This site asks a binder to do several jobs at once. Acidic side chains sit close together and call for positive charge, lysines nearby call for something different, and between them lie small greasy patches that reward a snug, water-shedding fit. A side chain that suits one spot can be wrong a few ångströms away.

The target is the probable nicotinate-nucleotide adenylyltransferase of Clostridium acetobutylicum, an enzyme of NAD synthesis; the sequence shown may be one domain of it. The binder is a nanobody, which mostly grips through three loops, CDR1 to CDR3. Nothing here is measured in a lab: the structures are modelled, and every effect is called from how a structure prediction model scores the interface.

Target sequence: MKKKAIFGGTFNPIHNAHLNIAAKSIEKLQLDELIFVPSGNPPHKSEKGIAPAELRYEMVKEAIKDNCKFRIDDYEIKKKGISYTYETLEHFSRSQKDVDWFFIAGLDSLMDLDKWRNVNTILSLCKFIVFNRSGYNKSQVLEQKEYLEKKYINNIVFLDIKPIDISSTIIRQKIRENEYIGDLVPEKIYDIIKKNKLYV

Starting nanobody: QVQLVESGGGLVRTGGSLRLSCAASGSDRRIQRFKWYRQAPGLQREWIATIYINGKILYASSVEGRFTGSRENEETVYLYLNNLEPEDTAVYYCEVSLFGDLENYWGQGTQVTVSS

Modelled complex:
């Protein structure tokens, strides 16, 4: 029996808080594998500050290369049009049959889950794992949890992972202001960002 | 605590058939899916099939076409073993996962023995 997680996100860029969540998820869920699934390029080019999907993929690949339980998959990058999480989960479930799936989500995803397409399909195909992050108080989280449990299949599980106060937004802001970010990302990721003049 | 009981194992000749059942009880949560595994002496446990609450069934390539899963209801599933061969001799286990629960629960197993 295999236990695998999908960690979806833009990763713009990937950073040490992402890597901590991934590592703690392997430990707490006893995963055999965790698969990073970077999102594709946005359909509208009006969104400033999003690096090309190919570079975001390269950065994730480099950030995880030394962990034997981490994998990366380009399914959402190769897909034309909008990537919906239920389609991603159906894809992985069909291609890898002897797997119990987990979906690793932050509180932002929990707060928006009722806007996602086919939420009950998602909750039937995996356990939806929510980790803590800064920016939400306990009453906001409790209200959303209760709302979702009344509306959908009750398959949302919270993991208590101590947050690391790093965000991609803070990293992008520091780069724009010519500040050092070496403690926030792996060194190789900083090199890729500088070489490609990302987020300036 | 959820309890699982497998039944329907036994001795059968090559080419024969059996129906295994798995019944779950005592859960305060809905069952997300049942899995069937088997373990022959000295070998690792082998996944055979997954039966989801919505009726979707996945099979291992080693048994596809010979074994068929089905659901009686939310708490009971069957595994039909057809055209059995001596290599199918094993203890057959049922395992469940519950919605909202990170633990998986196992039955004690039922022996299937296929004679020449």
């Amino acid at each position: 029996m295999k236990k695998k997680a999908i960690f979806g996100g833009t990763f713009n860029p990937i950073h040490n808080a992402h890597l901590n969540i991934a590592a703690k998820s392997i430990e707490k869920l006893q995963l055999d594998e965790l698969i990073f699934v970077p999102s594709g390029n946005p359909p509208h080019k009006s969104e400033k500050g999003i690096a090309p999907a190919e570079l975001r993929y390269e950065m994730v690949k480099e950030a995880i290369k030394d962990n034997c339980k981490f994998r990366i998959d380009d399914y959402e990058i190769k897909k034309k049009g909008i990537s919906y999480t239920y389609e991603t989960l159906e894809h992985f479930s069909r291609s890898q049959k002897d797997v119990d799936w987990f979906f690793i989500a932050g509180l932002d995803s929990l707060m928006d889950l009722d806007k996602w397409r086919n939420v009950n399909t998602i909750l039937s195909l995996c356990k939806f794992i929510v980790f803590n992050r800064s920016g939400y108080n306990k009453s906001q989280v409790l209200e959303q949890k209760e709302y979702l449990e009344k509306k959908y299949i009750n398959n949302i599980v919270f993991l208590d992972i101590k947050p690391i106060d790093i965000s991609s937004t803070i990293i992008r802001q520091k780069i724009r202001e010519n500040e050092y970010i070496g403690d926030l990302v792996p060194e190789k990721i900083y090199d890729i960002i500088k070489k490609n003049k990302l987020y300036v | 605590q959820v309890q699982l009981v497998e039944s329907g194992g036994g001795l059968v000749r090559t080419g024969g058939s059996l129906r295994l059942s798995c019944a779950a009880s005592g859960s305060d949560r809905r069952i997300q899916r049942f899995k069937w595994y088997r373990q022959a002496p000295g070998l690792q446990r082998e996944w055979i099939a997954t039966i989801y609450i919505n009726g979707k069934i996945l099979y291992a390539s080693s048994v596809e076409g010979r074994f068929t899963g089905s659901r009686e209801n939310e708490e009971t599933v069957y595994l039909y073993l057809n055209n059995l061969e001596p290599e199918d001799t094993a203890v057959y286990y049922c395992e469940v996962s519950l919605f909202g629960d990170l633990e998986n629960y196992w039955g004690q197993g039922t022996q299937v023995t296929v004679s020449s």

Numbering simply runs along each chain, so it won't match standard antibody schemes. In the starting model, the binder's R33 and K35 (CDR1) face the target's acidic D98 and D100, Q32 and much of CDR3 reach K127, and L102 (CDR3) sits against the target's L29 and V157. Each candidate below changes the best design so far, which at first is this one.

### K35Y with L98D

K35, in CDR1, forms salt bridges with the target's D98 and D100. L98, in CDR3, hydrogen-bonds K127 through its backbone. This candidate swaps both.

Is predicted binding diminished in the K35Y, L98D variant?

Prediction: Yes, and by a large margin. The starting design stays the best so far. The model can't place this candidate with confidence, so there are no new contacts to read. Losing the lysine's positive charge opposite two aspartates is a likely contributor, but the swaps come together and can't be judged separately.

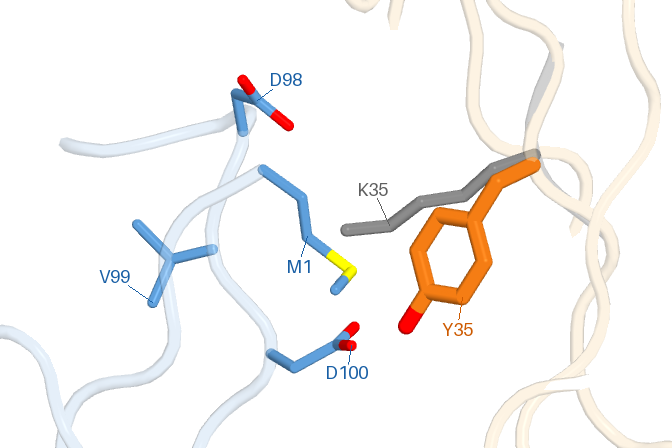
Close-up of K35Y laid onto the earlier design's pose, with the old side chain in gray, the new one in orange and the target's M1, D98, V99 and D100 in blue. Here and below, any dashes link polar atoms that lie close in one sampled model; the discussion ignores those that don't recur across predictions.

### Y52F with N54H

Both positions are in CDR2. Y52 only grazes the target's S93, and N54 has no lasting contact.

I wonder if you could help me understand the effect of Y52F plus N54H on how well the binder is predicted to recognise the target.

Prediction: Recognition improves, so both swaps are carried forward. The contacts don't really say why. F52 and H54 each make only light contact with the target's S124, and N104 (CDR3) loses its hydrogen bond to D100. Nor can the gain be assigned to either swap alone.

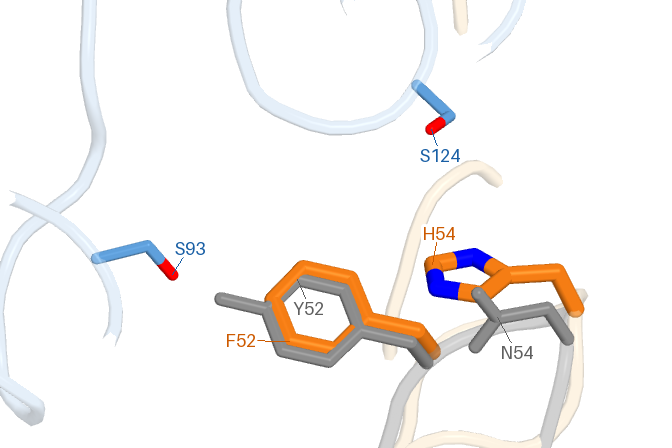
Close-up of Y52F and N54H near the target's S93 and S124.

### L58Y

L58, at the far end of CDR2, rests against the target's K97.

Rate L58Y as a modification to the binder's predicted binding.

Prediction: Beneficial, most likely, and strongly so. Y58 joins the best design so far. It keeps the contact with K97 and adds both packing and a hydrogen bond at S93, while K35 gains a hydrogen bond to the backbone of D98. A plausible reason is that tyrosine offers a broad ring and a polar hydroxyl together, where leucine is only greasy.

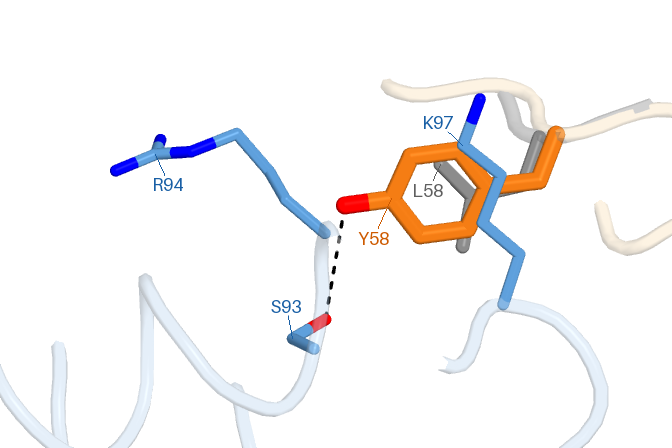
Close-up of L58Y beside the target's S93, R94 and K97.

### R33K with T50W

R33 (CDR1) holds a salt bridge with the target's D100. T50, at the edge of CDR2, lightly brushes K97.

I'm worried R33K and T50W might wreck binding. Should I be?

Prediction: Yes, binding is expected to become far worse, and the best design so far is unchanged. Again the model settles on no reliable placement. Lysine keeps the positive charge at 33, so the much bulkier tryptophan at 50 may be the larger disturbance, but this pairing can't settle it.

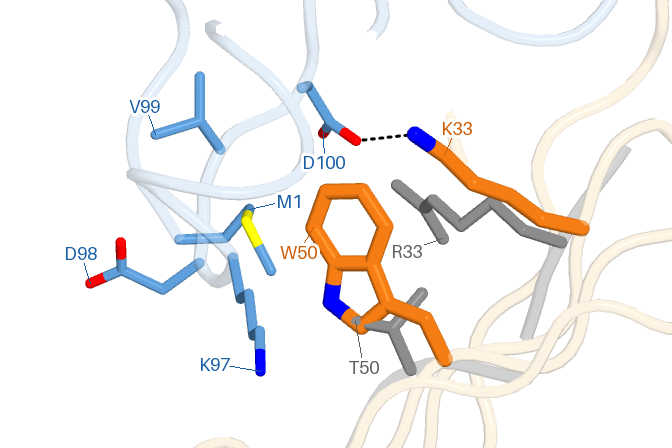
Close-up of R33K and T50W with the target's M1, K97, D98, V99 and D100.

### Q32E

Q32 (CDR1) has a side chain that hydrogen-bonds both the backbone of the target's S124 and K127.

Is predicted binding diminished in the Q32E variant?

Prediction: Yes, heavily diminished, and Q32 stays. The candidate has no trustworthy pose, so its contacts can't be compared. A negative charge near K127 sounds attractive on paper. Perhaps glutamine's neutral amide serves its two different partners better than a full charge does.

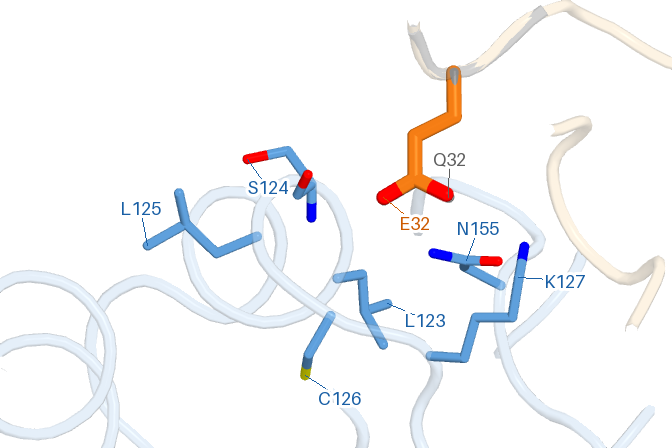
Close-up of Q32E laid onto the earlier design's pose, with the target's L123, S124, L125, C126, K127 and N155.

### R33H

Here the salt bridge between R33 and the target's D100 is tested by itself.

I wonder if you could help me understand the effect of R33H on how well the binder is predicted to recognise the target.

Prediction: Recognition suffers badly, and R33 is kept. H33 still manages a hydrogen bond to D100, but the salt bridge is gone, and so is K35's hydrogen bond to the backbone of D98. Histidine is shorter than arginine and usually carries less positive charge, which probably makes it a weaker partner for an aspartate.

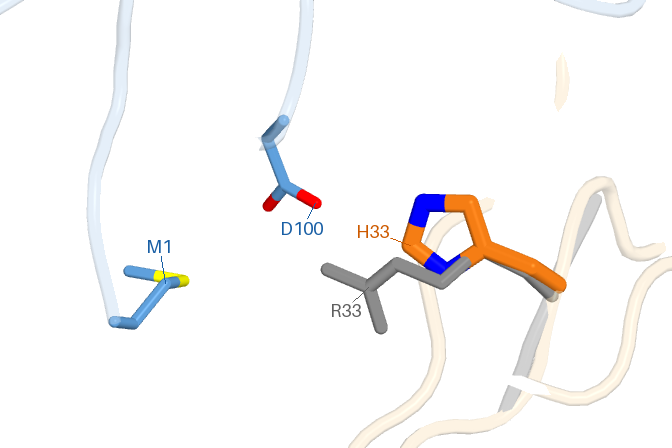
Close-up of R33H by the target's M1 and D100.

### E95Q

E95, at the start of CDR3, looks like a flaw: its negative charge lies close to the target's own negative D100.

Rate E95Q as a modification to the binder's predicted binding.

Prediction: Harmful, most likely. E95 remains in the best design so far. Q95 removes the like-charge clash and lightly meets M1, which ought to help, so the contacts don't explain this result.

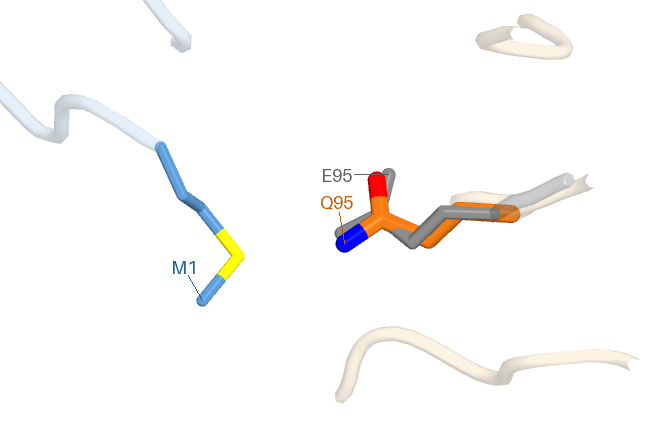
Close-up of E95Q near the target's M1.

### F99L

F99, in the middle of CDR3, lies against the target's I153 and N155.

I'm worried F99L might wreck binding. Should I be?

Prediction: No, it should enhance it, and L99 is carried forward. Leucine covers the same I153 and N155. G100 loses a backbone hydrogen bond to N154, but CDR2 now engages more fully: F52 packs against L125, while I53 and H54 press on S124. The smaller side chain may let the binder settle closer on that side.

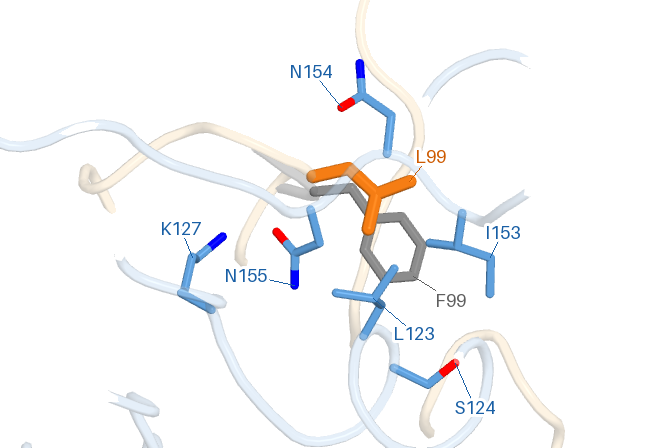
Close-up of F99L with the target's L123, S124, K127, I153, N154 and N155.

### Q32L

Q32 still hydrogen-bonds the S124 backbone and K127. This candidate replaces it with a purely greasy side chain.

Is predicted binding diminished in the Q32L variant?

Prediction: Yes, diminished, so Q32 stays. L32 packs against S124, and G100 regains its backbone hydrogen bond to N154. Against that, F52 and H54 lose L125, and I53 loses S124. Leucine's side chain can't form hydrogen bonds, which likely leaves the polar partners here unsatisfied.

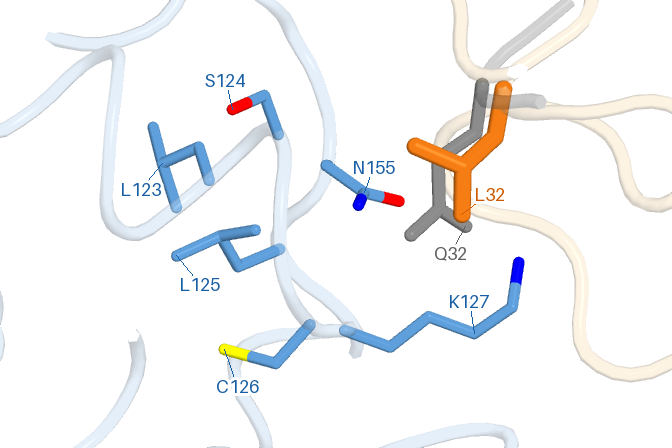
Close-up of Q32L with the target's L123, S124, L125, C126, K127 and N155.

### Y58E

Y58, brought in earlier, hydrogen-bonds the target's S93 and packs along S93, R94 and K97.

I wonder if you could help me understand the effect of Y58E on how well the binder is predicted to recognise the target.

Prediction: Recognition suffers badly, and Y58 is retained. E58 merely skims S93 and K97, even though R94 and K97 are positively charged. K35 and Y37 pick up new contacts with D98, but F52 and I53 lose theirs on L125 and S124. Glutamate has no ring to lay over this surface, and its charge apparently doesn't make up for that.

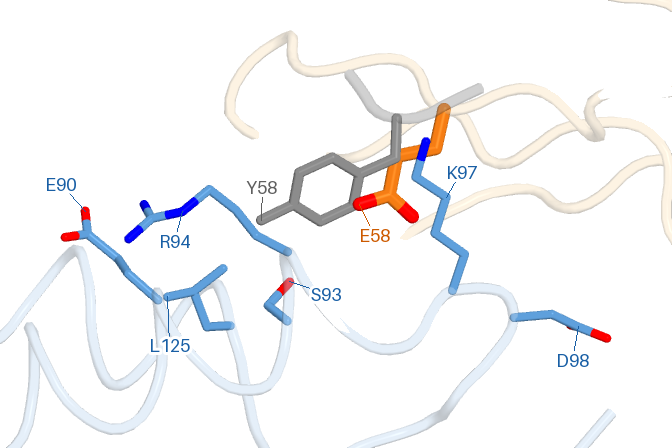
Close-up of Y58E around the target's E90, S93, R94, K97, D98 and L125.

### H54T

H54 (CDR2) packs against the target's S124 and L125.

Rate H54T as a modification to the binder's predicted binding.

Prediction: Neutral, most likely. With no gain to bank, H54 stays. T54 has only a faint contact with S124, and W106 lets go of M1, while Q32 gains a hydrogen bond to N155. The smaller threonine gives up most of the histidine's packing, so that packing is probably not critical.

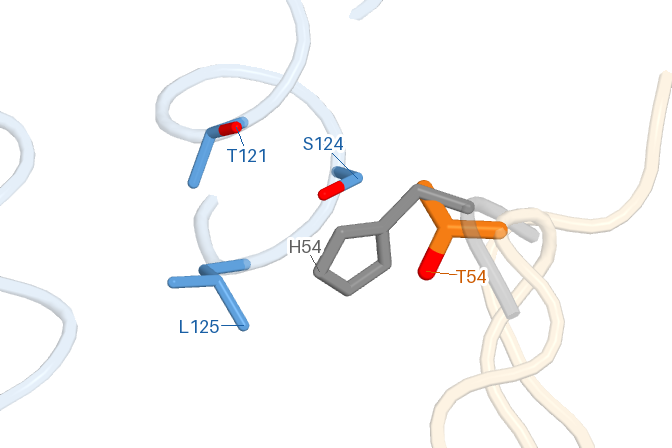
Close-up of H54T near the target's T121, S124 and L125.

### N104L

N104, late in CDR3, hydrogen-bonds the target's D100 in the best design so far.

I'm worried N104L might wreck binding. Should I be?

Prediction: No, it seems to leave binding alone, and N104 is kept. L104 just skirts K3 and D100, and the hydrogen bond disappears. The likely reason is that D100 still has its positively charged partners, R33 and K35.

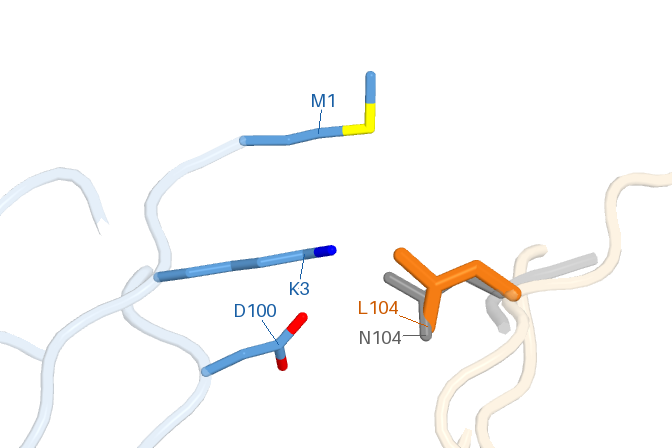
Close-up of N104L by the target's M1, K3 and D100.

### F52W with I53R

These neighbours sit in CDR2. F52 packs against the target's L125, and I53 against S124.

Is predicted binding diminished in the F52W, I53R variant?

Prediction: Yes, diminished, and neither swap is adopted. W52 touches V99, D100, S124 and L125 only loosely, R53 finds no stable partner, and Y58 loses its contacts with S93 and R94. Tryptophan's extra bulk may fit poorly, but arginine arrives with it, so the blame can't be divided.

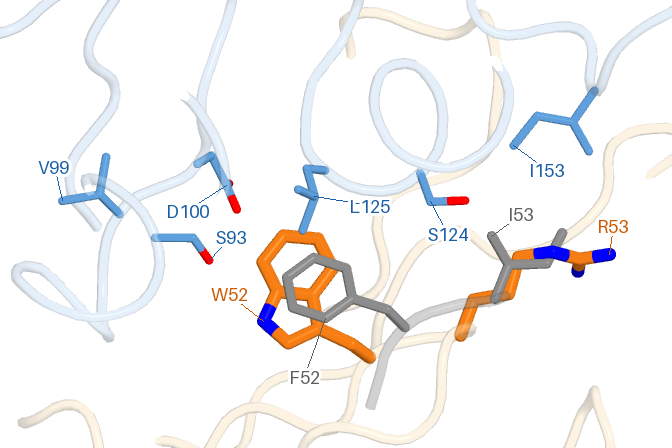
Close-up of F52W and I53R with the target's S93, V99, D100, S124, L125 and I153.

### F52E

Now F52, with its greasy contact on the target's L125, changes alone.

I wonder if you could help me understand the effect of F52E on how well the binder is predicted to recognise the target.

Prediction: Recognition suffers badly, so F52 stays. E52 holds on to nothing. The losses spread to I53 on S124, H54 on L125, and K35 on the D98 backbone. A charged side chain is a poor match for leucine, which is probably the heart of it.

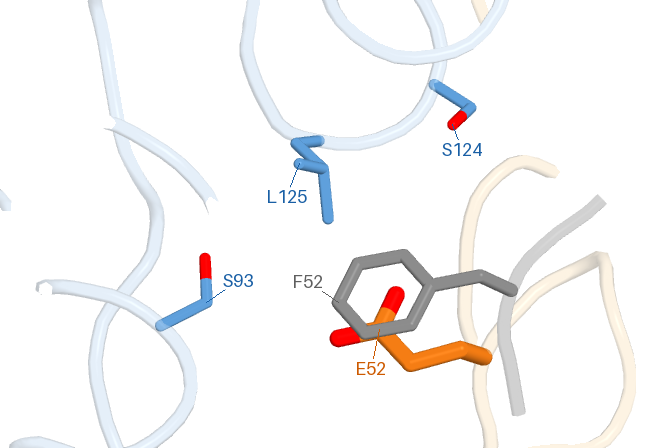
Close-up of F52E near the target's S93, S124 and L125.

### F52I

This candidate keeps position 52 greasy but removes the ring that meets the target's L125.

Rate F52I as a modification to the binder's predicted binding.

Prediction: Harmful, most likely, and severely. F52 is kept again. I52 packs against S124 instead of L125, I53 loses S124, and H54 leaves both of those residues for I153. Being greasy is evidently not enough here; the flat aromatic ring itself seems to matter.

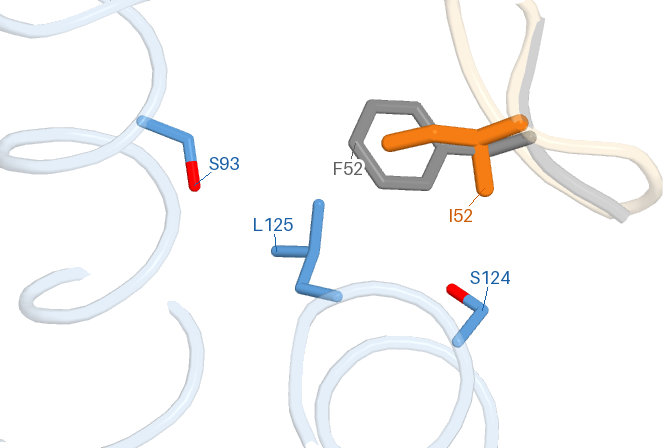
Close-up of F52I near the target's S93, S124 and L125.

### L102D

L102, in CDR3, fills a greasy spot between the target's L29 and V157.

I'm worried L102D might wreck binding. Should I be?

Prediction: Yes, binding is predicted to worsen greatly, and L102 stays. The model moves the binder to a different pose, where D102 meets G9, T10, F11 and H18. Burying a negative charge against leucine and valine is unfavourable, which may be why the original placement is abandoned.

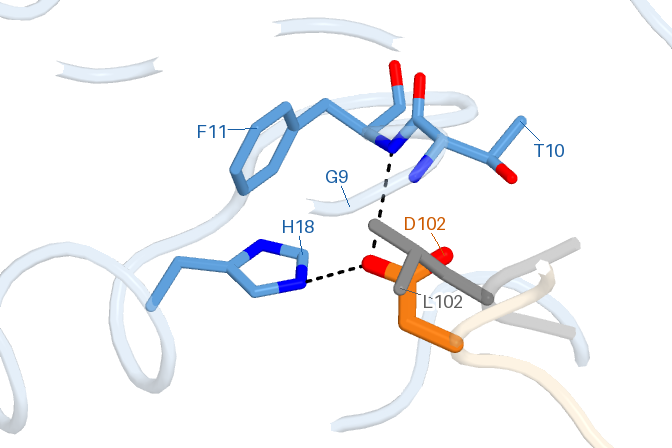
Close-up of L102D, with the old binder laid onto the new pose, near the target's G9, T10, F11 and H18.

### G100A

G100, in CDR3, hydrogen-bonds the target's N155 through its backbone.

Is predicted binding diminished in the G100A variant?

Prediction: No, it is essentially undiminished, though not improved, so G100 remains. A100 makes the same backbone hydrogen bond, and W106 loses its contact with M1. Alanine adds just one small methyl group, which this spot seems to tolerate.

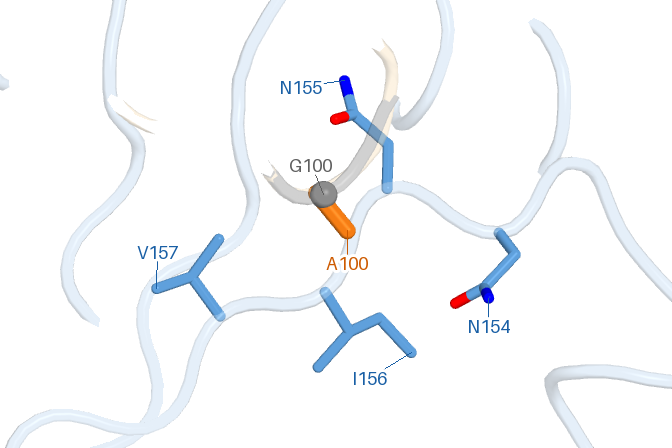
Close-up of G100A with the target's N154, N155, I156 and V157.

### F52Y

This swap puts back the tyrosine the starting design had at 52, where F52 now packs against the target's L125.

I wonder if you could help me understand the effect of F52Y on how well the binder is predicted to recognise the target.

Prediction: Recognition looks essentially the same, and F52 stays. Y52 packs against L125 just as phenylalanine does. The shared ring is probably what counts, with the added hydroxyl making little difference.

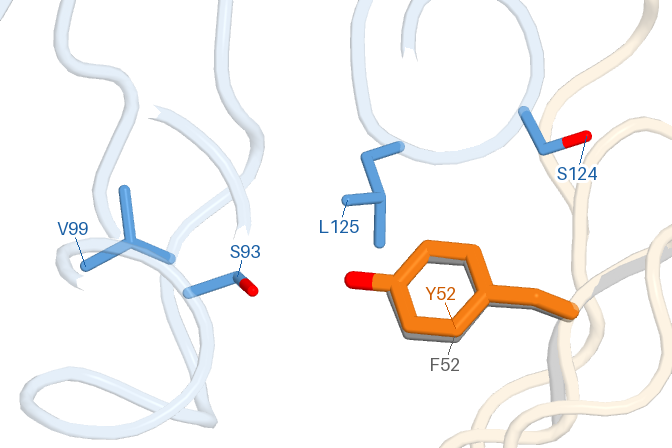
Close-up of F52Y with the target's S93, V99, S124 and L125.

### The best design overall

The best design overall carries Y52F, N54H, L58Y and F99L, and it is predicted to bind far better than the starting nanobody.

Final nanobody: QVQLVESGGGLVRTGGSLRLSCAASGSDRRIQRFKWYRQAPGLQREWIATIFIHGKIYYASSVEGRFTGSRENEETVYLYLNNLEPEDTAVYYCEVSLLGDLENYWGQGTQVTVSS

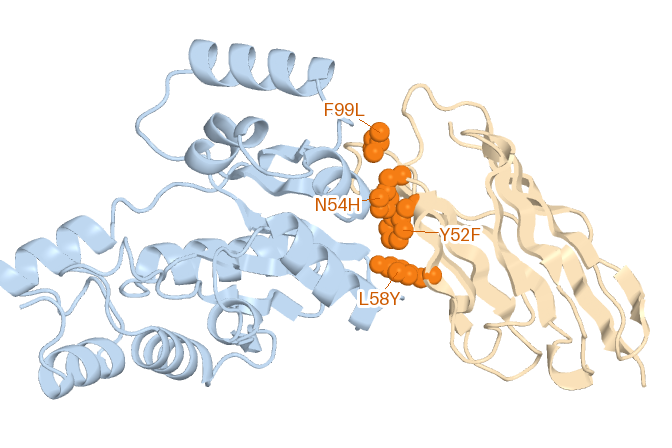
The whole final complex, with the target in pale blue, the binder in pale orange and the side chains that differ from the start shown as orange spheres.

### What this target wants from a binder

The predictions favor positive charge opposite D98 and D100. Arginine at 33 is the clearest case, since histidine alone costs a great deal; lysine there was tried only alongside T50W. K35 probably matters too, but it was changed only together with L98.

At 32, they favor glutamine, a neutral side chain that can hydrogen-bond S124 and K127. Both a charged and a greasy replacement fare worse.

In CDR2, position 58 wants tyrosine over S93, R94 and K97, not leucine or glutamate. Position 52 wants a phenylalanine or tyrosine ring against L125. Isoleucine and glutamate do badly there, and tryptophan is in doubt because it came with I53R. Position 54 is more forgiving.

In CDR3, leucine suits 99, against I153 and N155. Leucine at 102 belongs with L29 and V157, and a negative charge there is best avoided. Positions 100 and 104 tolerate the small or greasy swaps tried. E95 is best left alone, even though its charge looks wrong beside D100: a reminder that contacts don't explain everything, and that all of this still awaits a test at the bench.